# An antibody Fv against a LuxR family regulator

The starting antibody covered a mostly helical surface of a LuxR family transcriptional regulator from Chitinophagaceae, where exposed hydrophobic side chains lay beside a cluster of basic ones. Every structure and outcome described here was computed, and none was measured.

Target sequence: MQTTATNRIETSLSSLSPREVEILYWIAEGKGSKEIAATLHLSVHTVQKHTKNIYRKLDVHNKIEALNKTKWLIASLYRNRN

Starting Fv: VH: EVQLVESGGGLVQPGGSLRLSCAASGFTSNDDTMNWVRQAPGKGLEWVANIFSRPPLTYYVDSVRGRFTISRDNAKNSLYLQMNSLRAEDTAVYYCARLEYYDDGDDDTEYIYWGQGTLVTVSS VL: DIQMTQSPSTLSASVGDRVTITCRASQSVSSSLAWYQQKPRKAPKLLIYKASSLESGVPSRFSGSGSGTEFTLTISSLQPDDFATYYCQQTEYVEWTFGGGTKVEIK

Computed backbone of the complex, before any changes:
């Protein structure tokens, strides 16, 4: 309860690196590690390393939890773009 | 070999508009984040905005939100900054900065390329 | 916001001196820190990236160290060309922040 609301507030995209924001975006588009690696011209190992860092920074354990924490953030990004 | 060249700076009155451009050449990757950074006369450096390559997500510093629009044309390797409702405090040299990452097997190493800047003066 | 506190703001030194400039981040930026040299009316020139990697063409008297929240730029033996203003910059987060600068002046 308290932890979930606090985590949403604390999981702004500004707490991630620019690379982590890119990778999180493609995760949200449903791409797997191999597809993200091809899209961003990275090794699969590097993508997986970034994904682990994203999950650690968001305090989640899998893709679905990461996306649940960040859906309000995507809406906020759209408003900030004007 | 690689180069970033800004253009479009000039003198403009408060409330006016100006469009800056940055032409990138010699880069072989589309895996980049483009940025605008400014420096007011006699002051330090301030990040203004960025835009990701794919998708073209954008972020802005609060002082320019709603007035400035960053955009890019990947086919032309060009970055733009549309500046509207300009204020005296927007007076600065504006730099184009390109953030790239290089994968060396296990780590993503970040690297930033800078242009030489274009001067924007907002004055009556 | 990540604040970058750079010190000193000004230092006076002689040719041949060892110069150390420090940069402190308000929270960890890992090794995502760059150092720049800027001369009047010129663009910033990259010296160090990723905290300790020397940019191509930069003299080896420049070195960077640190990680997390504490970083240093060292000039082992100051040369006449090194009198300039130096900035640190974090790139660990989407919104970049810069230190306030250190002006290195002739004593």
């Amino acid at each position: 309860m308290q932890t979930t609301a606090t985590n949403r507030i604390e999981t702004s995209l500004s707490s991630l690196s620019p690379r982590e924001v890119e990778i999180l975006y493609w995760i949200a588009e449903g791409k797997g590690s191999k597809e993200i690696a091809a899209t961003l011209h990275l090794s699969v190992h590097t993508v997986q390393k970034h994904t682990k860092n994203i999950y650690r920074k968001l305090d989640v354990h899998n893709k679905i939890e990461a996306l649940n924490k960040t859906k309000w953030l995507i809406a906020s990004l759209y408003r900030n773009r004007n | 070999e690689v180069q970033l060249v800004e253009s479009g700076g000039g003198l403009v009155q408060p409330g006016g508009s100006l469009r800056l451009s940055c032409a990138a050449s010699g880069f072989t990757s589309n895996d980049d984040t483009m940025n605008w950074v400014r420096q007011a006369p006699g002051k330090g450096l301030e990040w203004v905005a960025n835009i990701f390559s794919r998708p073209p997500l954008t972020y802005y510093v609060d002082s320019v939100r709603g007035r400035f629009t960053i955009s890019r044309d990947n086919a032309k390797n060009s970055l733009y900054l549309q500046m509207n409702s300009l204020r005296a405090e927007d007076t600065a040299v504006y730099y184009c900065a390109r953030l790239e990452y290089y994968d060396d097997g296990d780590d993503d190493t970040e690297y930033i390329y800078w242009g030489q800047g274009t001067l924007v003066t907002v004055s009556s | 916001d990540i604040q970058m506190t750079q010190s000193p703001s000004t230092l006076s030194a002689s040719v041949g001196d060892r110069v150390t400039i420090t940069c402190r981040a308000s929270q960890s930026v890992s090794s995502s820190l760059a150092w720049y040299q800027q001369k009047p009316r010129k663009a910033p020139k990259l010296l160090i990236y990723k905290a300790s990697s020397l940019e191509s063409g930069v003299p080896s008297r420049f070195s960077g160290s640190g990680s997390g929240t504490e970083f240093t730029l060292t000039i082992s033996s100051l040369q006449p060309d090194d009198f300039a203003t130096y900035y640190c910059q974090q790139t660990e987060y989407v919104e970049w922040t810069f230190g306030g600068g250190t002006k290195v002046e002739i004593k």

Numbering is sequential along each chain. Antibody residues carry VH or VL; the rest belong to the target. Each round mutated the baseline, the best design up to that point.

## 1. VH D31S

VH D31, in CDR-H1, formed a salt bridge with R19 but sat near the like-charged E22. With serine there, predicted affinity was essentially unchanged. Serine hydrogen-bonded to both residues, so relief from repulsion may have offset the lost bridge.

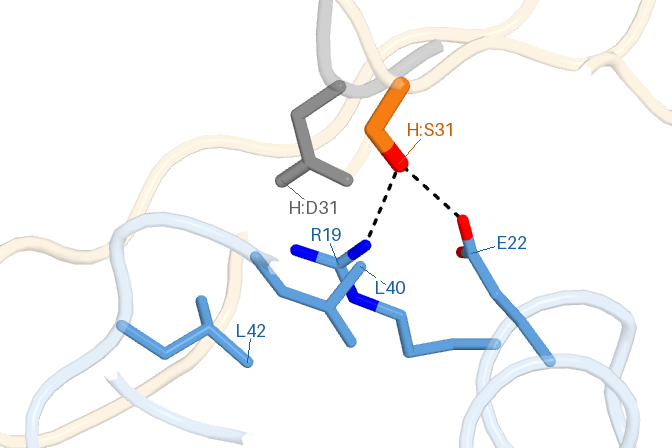
VH D31S with R19, E22, L40 and L42; close-ups show old side chains in gray, new ones in orange and target residues in blue. Each close-up shows one of several predicted models, with close polar atoms joined by dashes; the description keeps to bonds found in a majority of the models.

## 2. VH Y101I + VH D107V

In CDR-H3, VH Y101 lay against R19 and VH D107 paired with K49. Predicted affinity fell sharply, and no reliable pose emerged. Losing either the aromatic ring or the charge pair could have been responsible.

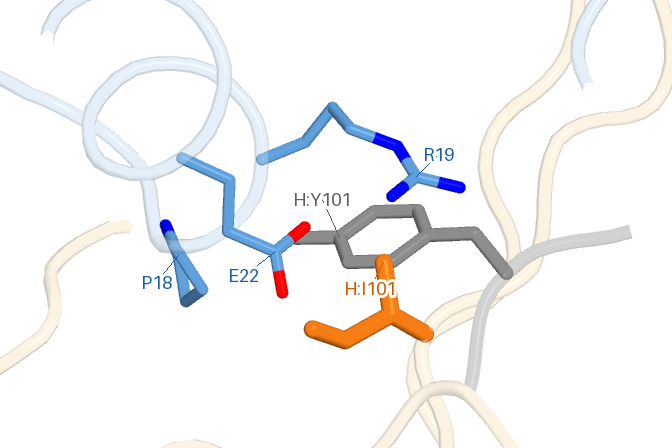
VH Y101I with P18, R19 and E22.

## 3. VH P55W

VH P55, in CDR-H2, rested on Y25. The tryptophan variant was predicted to bind about as well as the baseline. The pose shifted: tryptophan met E22 and L77, and contacts formed with S14, P18 and N80, while VH R54 left W26. Gains and losses apparently balanced.

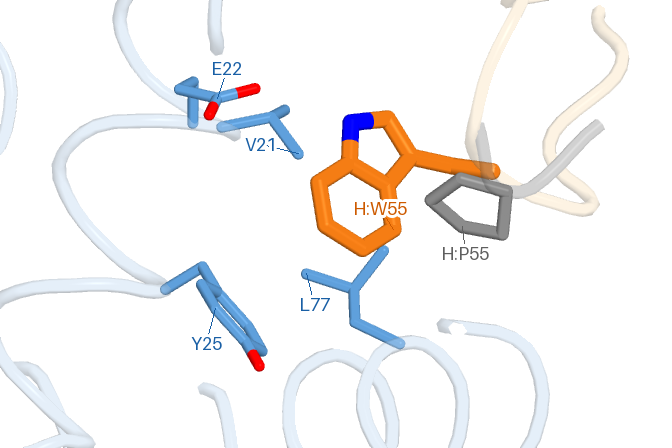
VH P55W with V21, E22, Y25 and L77, the old binder laid onto the new pose.

## 4. VH Y101G

This mutation removed the side chain that VH Y101 laid against R19. Predicted affinity fell, and the complex could not be modelled with confidence. The ring probably supported the arginine, although glycine may also have loosened the loop.

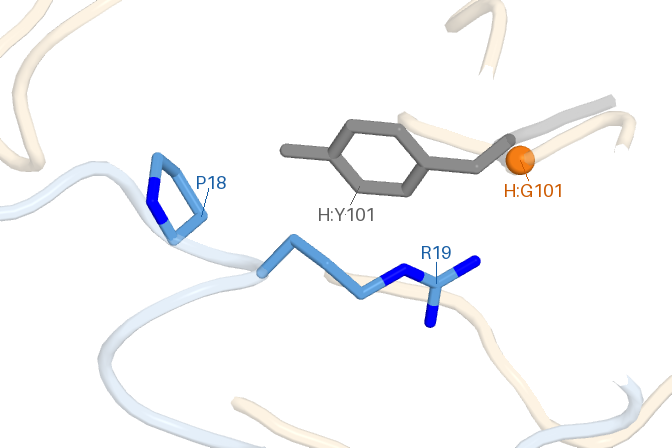
VH Y101G with P18 and R19.

## 5. VH S53Y + VL E92R

VH S53 had no consistent target contact, whereas VL E92, in CDR-L3, formed a salt bridge with K57. The variant was predicted to bind more weakly. The tyrosine found no steady partner. The arginine made a backbone hydrogen bond with S17 but brought positive charge near R56 and K57, a plausible source of repulsion.

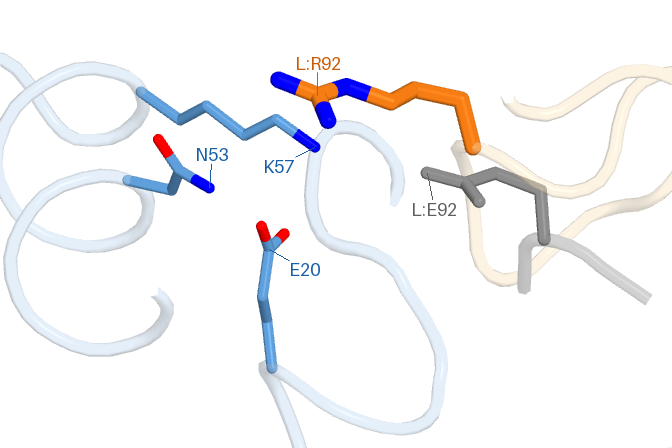
VL E92R with E20, N53 and K57.

## 6. VL E92L + VL Y93D

VL E92 paired with K57, and its neighbor VL Y93 leaned on S15. Replacing both caused a steep fall in predicted affinity and left the pose uncertain. A salt bridge and an aromatic contact were removed together, so their shares could not be separated.

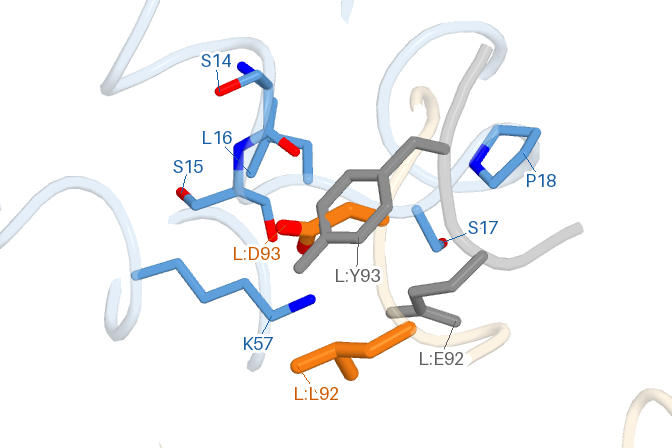
VL E92L + VL Y93D with S14, S15, L16, S17, P18 and K57.

## 7. VH F52R

VH F52, in CDR-H2, covered P18 and V21. With arginine, the Fv was predicted to bind far more weakly, and it had no dependable placement. This nonpolar patch probably could not accommodate a charge, especially a positive one near R19.

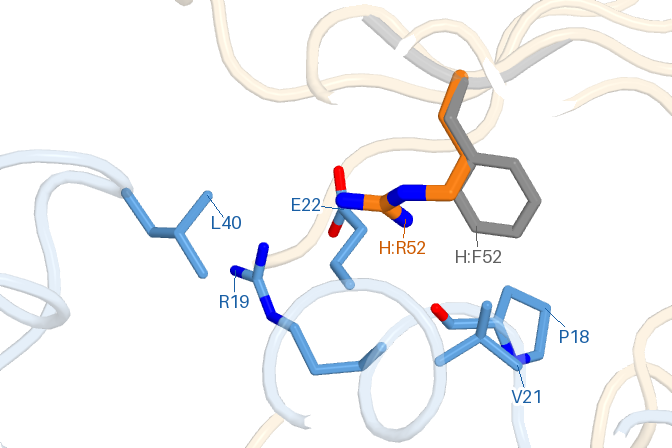
VH F52R with P18, R19, V21, E22 and L40, the variant laid onto the earlier pose.

## 8. VH P55W + VH D108Q

VH P55 touched Y25; VH D108, in CDR-H3, formed a salt bridge with R19, hydrogen-bonded to H50 and contacted T46. Predicted affinity fell. Tryptophan met E22, Y25 and L77, while glutamine hydrogen-bonded to R19 and H50 without a charge pair. Since VH P55W alone had been neutral, the missing charge was the likelier cause.

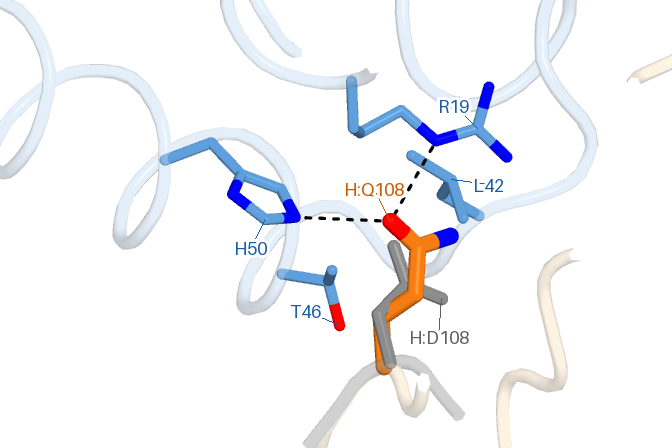
VH D108Q with R19, L42, T46 and H50.

## 9. VH R54P

VH R54, in CDR-H2, lay against W26. With proline, predicted affinity rose, and this variant became the baseline. Proline contacted both Y25 and W26. Its compact ring likely suited these aromatic residues, and it may have stiffened the loop.

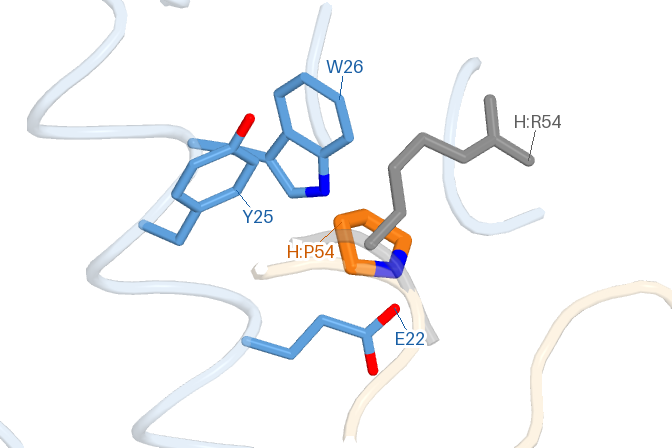
VH R54P with E22, Y25 and W26, the old binder laid onto the new pose.

## 10. VH D31N + VH T33F + VH P56S + VH D108E

VH D31 and VH D108 both paired with R19, VH T33 had no steady partner, and VH P56 grazed Y25 and L77. The variant was predicted to bind more tightly, and all four mutations were carried forward.

Asparagine hydrogen-bonded to R19 and the L40 backbone, phenylalanine covered P18, and serine only brushed Y25. Glutamate kept the R19 salt bridge and H50 hydrogen bond. VH L57 reached Y25 as VH P55 left it, and VH L99 left P18. Aromatic cover on P18 and less negative charge near E22 may have helped, but no mutation was isolated.

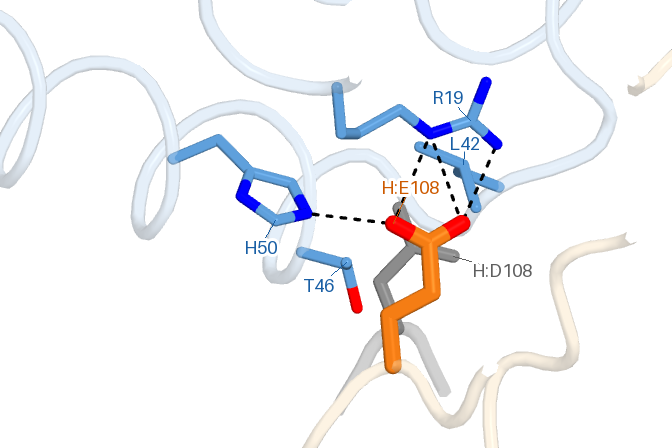
VH D108E with R19, L42, T46 and H50.

## 11. VH F33N + VL E92N

VH F33 covered P18, and VL E92 paired with K57. With asparagine at both positions, predicted affinity fell. VH N33 scarcely reached P18, and VL N92 only skimmed L16, S17 and P18. VH L99 returned to P18, apparently without making up for the lost ring and salt bridge.

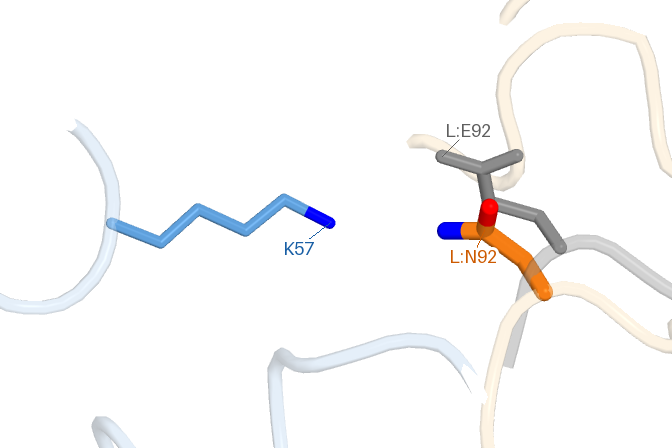
VL E92N with K57.

## 12. VH Y59W + VH Y101S + VH D103S + VL E92I

VH Y59 touched I9, VH Y101 lay on R19, and VL E92 paired with K57. VH D103 hydrogen-bonded to S43 and T46 and contacted L42. Predicted affinity dropped heavily, with no trustworthy pose. So many contacts were disturbed that the loss could not be assigned.

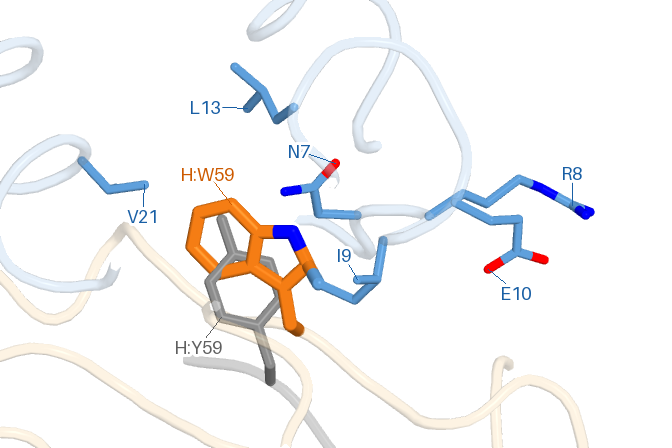
VH Y59W with N7, R8, I9, E10, L13 and V21.

## 13. VH Y101M + VL V94D

VH Y101 rested on R19, while VL V94, in CDR-L3, sat against I9 and P18. The variant was predicted to bind much more weakly, and its pose was unresolved. Methionine may have substituted poorly for a flat ring, and burying aspartate among nonpolar residues would likely have been costly.

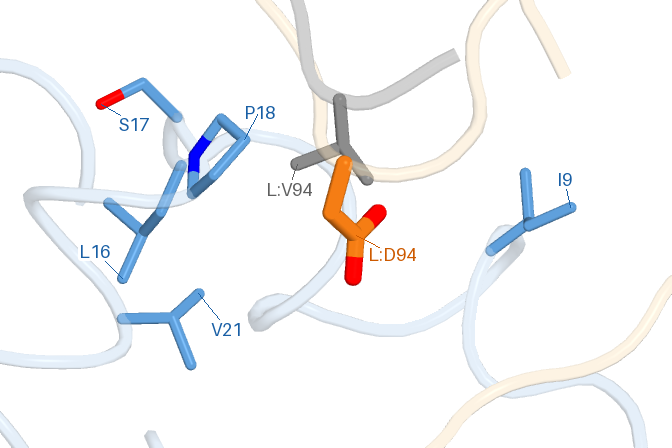
VL V94D with I9, L16, S17, P18 and V21.

## 14. VH F33I + VH Y59R + VL Y93S + VL V94D

VH F33 contacted P18, VH Y59 touched I9, VL Y93 met S15, and VL V94 lay on I9 and P18. Predicted affinity fell a long way. Isoleucine kept P18 and added E22, but arginine moved to L77, serine made only glancing contacts, and aspartate formed a backbone hydrogen bond with L16. Uncovering the hydrophobic I9 probably contributed.

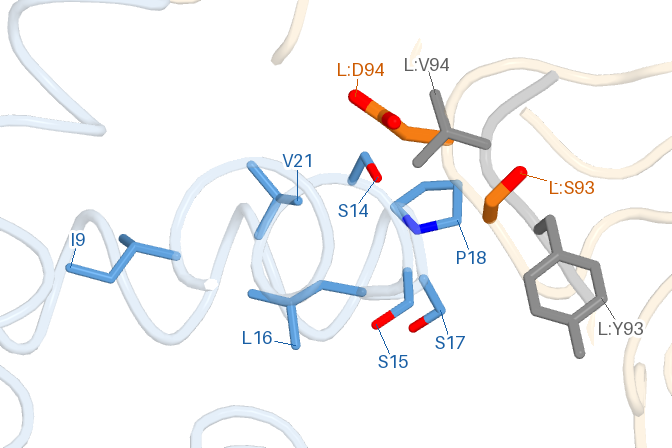
VL Y93S + VL V94D with I9, S14, S15, L16, S17, P18 and V21.

## 15. VL S30Y + VL T91S

VL S30, in CDR-L1, had no steady target contact, and VL T91, in CDR-L3, just grazed P18. Predicted affinity rose, making this the new baseline. Neither residue gained a contact, so direct interactions did not explain the result. Elsewhere, VH S56 hydrogen-bonded to Y25 and VL V94 reached V21, suggesting a subtle reseating.

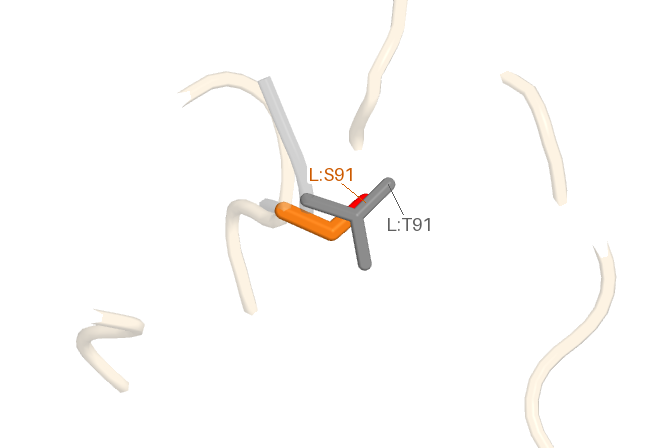
VL T91S, with no target residue close enough to draw.

## 16. VH Y101F + VL Y93F

VH Y101 lay on R19 and hydrogen-bonded to its backbone; VL Y93 touched S15. Without their hydroxyls, the Fv was predicted to bind far more weakly. Both rings kept their partners, but the R19 backbone bond vanished, as did the contacts of VH S56 with Y25, VH D62 with R8 and VH R65 with N7. At least one hydroxyl apparently helped hold the pose.

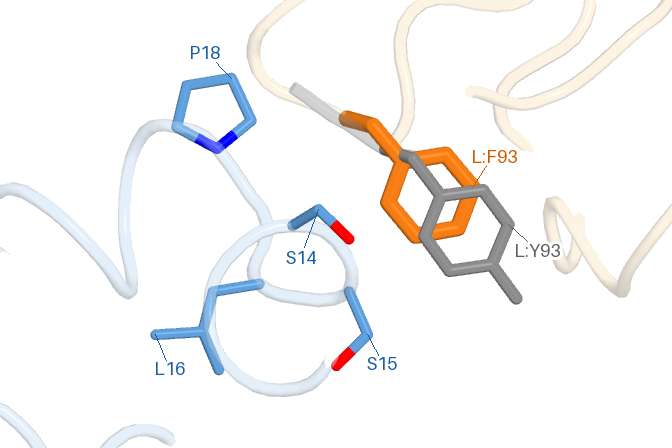
VL Y93F with S14, S15, L16 and P18.

## The final design

The best design was that of round 15, carrying VH D31N + T33F + R54P + P56S + D108E and VL S30Y + T91S. It was predicted to bind far more tightly than the starting Fv, with a moderately confident interface.

Final Fv: VH: EVQLVESGGGLVQPGGSLRLSCAASGFTSNNDFMNWVRQAPGKGLEWVANIFSPPSLTYYVDSVRGRFTISRDNAKNSLYLQMNSLRAEDTAVYYCARLEYYDDGDDETEYIYWGQGTLVTVSS VL: DIQMTQSPSTLSASVGDRVTITCRASQSVYSSLAWYQQKPRKAPKLLIYKASSLESGVPSRFSGSGSGTEFTLTISSLQPDDFATYYCQQSEYVEWTFGGGTKVEIK

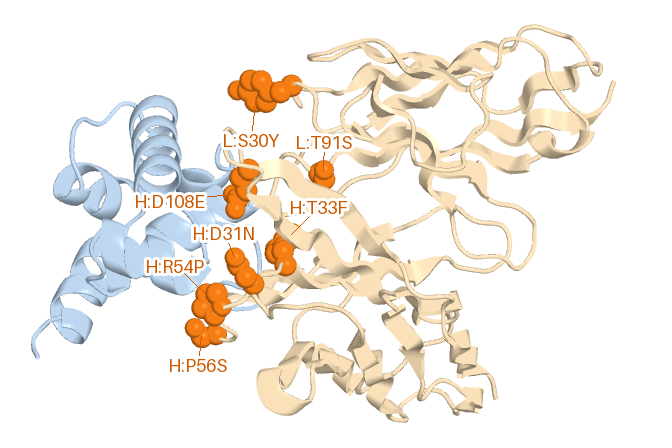
The final complex, with the target in pale blue, the binder in pale orange and the mutated side chains as orange spheres.

## What this target wants from a binder

The predictions favored nonpolar cover over I9, P18 and V21, supplied by VH F33, VH F52 and VL V94, and a compact proline at VH 54 against Y25 and W26. Around R19, they favored tyrosine at VH 101 and an acid at VH 108, while a neutral hydrogen-bonding residue sufficed at VH 31. The favored designs also kept VL Y93 on S15 and paired VH D107 with K49 and VL E92 with K57, although these positions were never mutated alone.

The predictions argued against putting charge on the hydrophobic patch, neutralizing or reversing the acids at VH 108, VH 107 and VL 92, and replacing VH Y101. Even removing the hydroxyls of VH Y101 and VL Y93 together was strongly disfavored.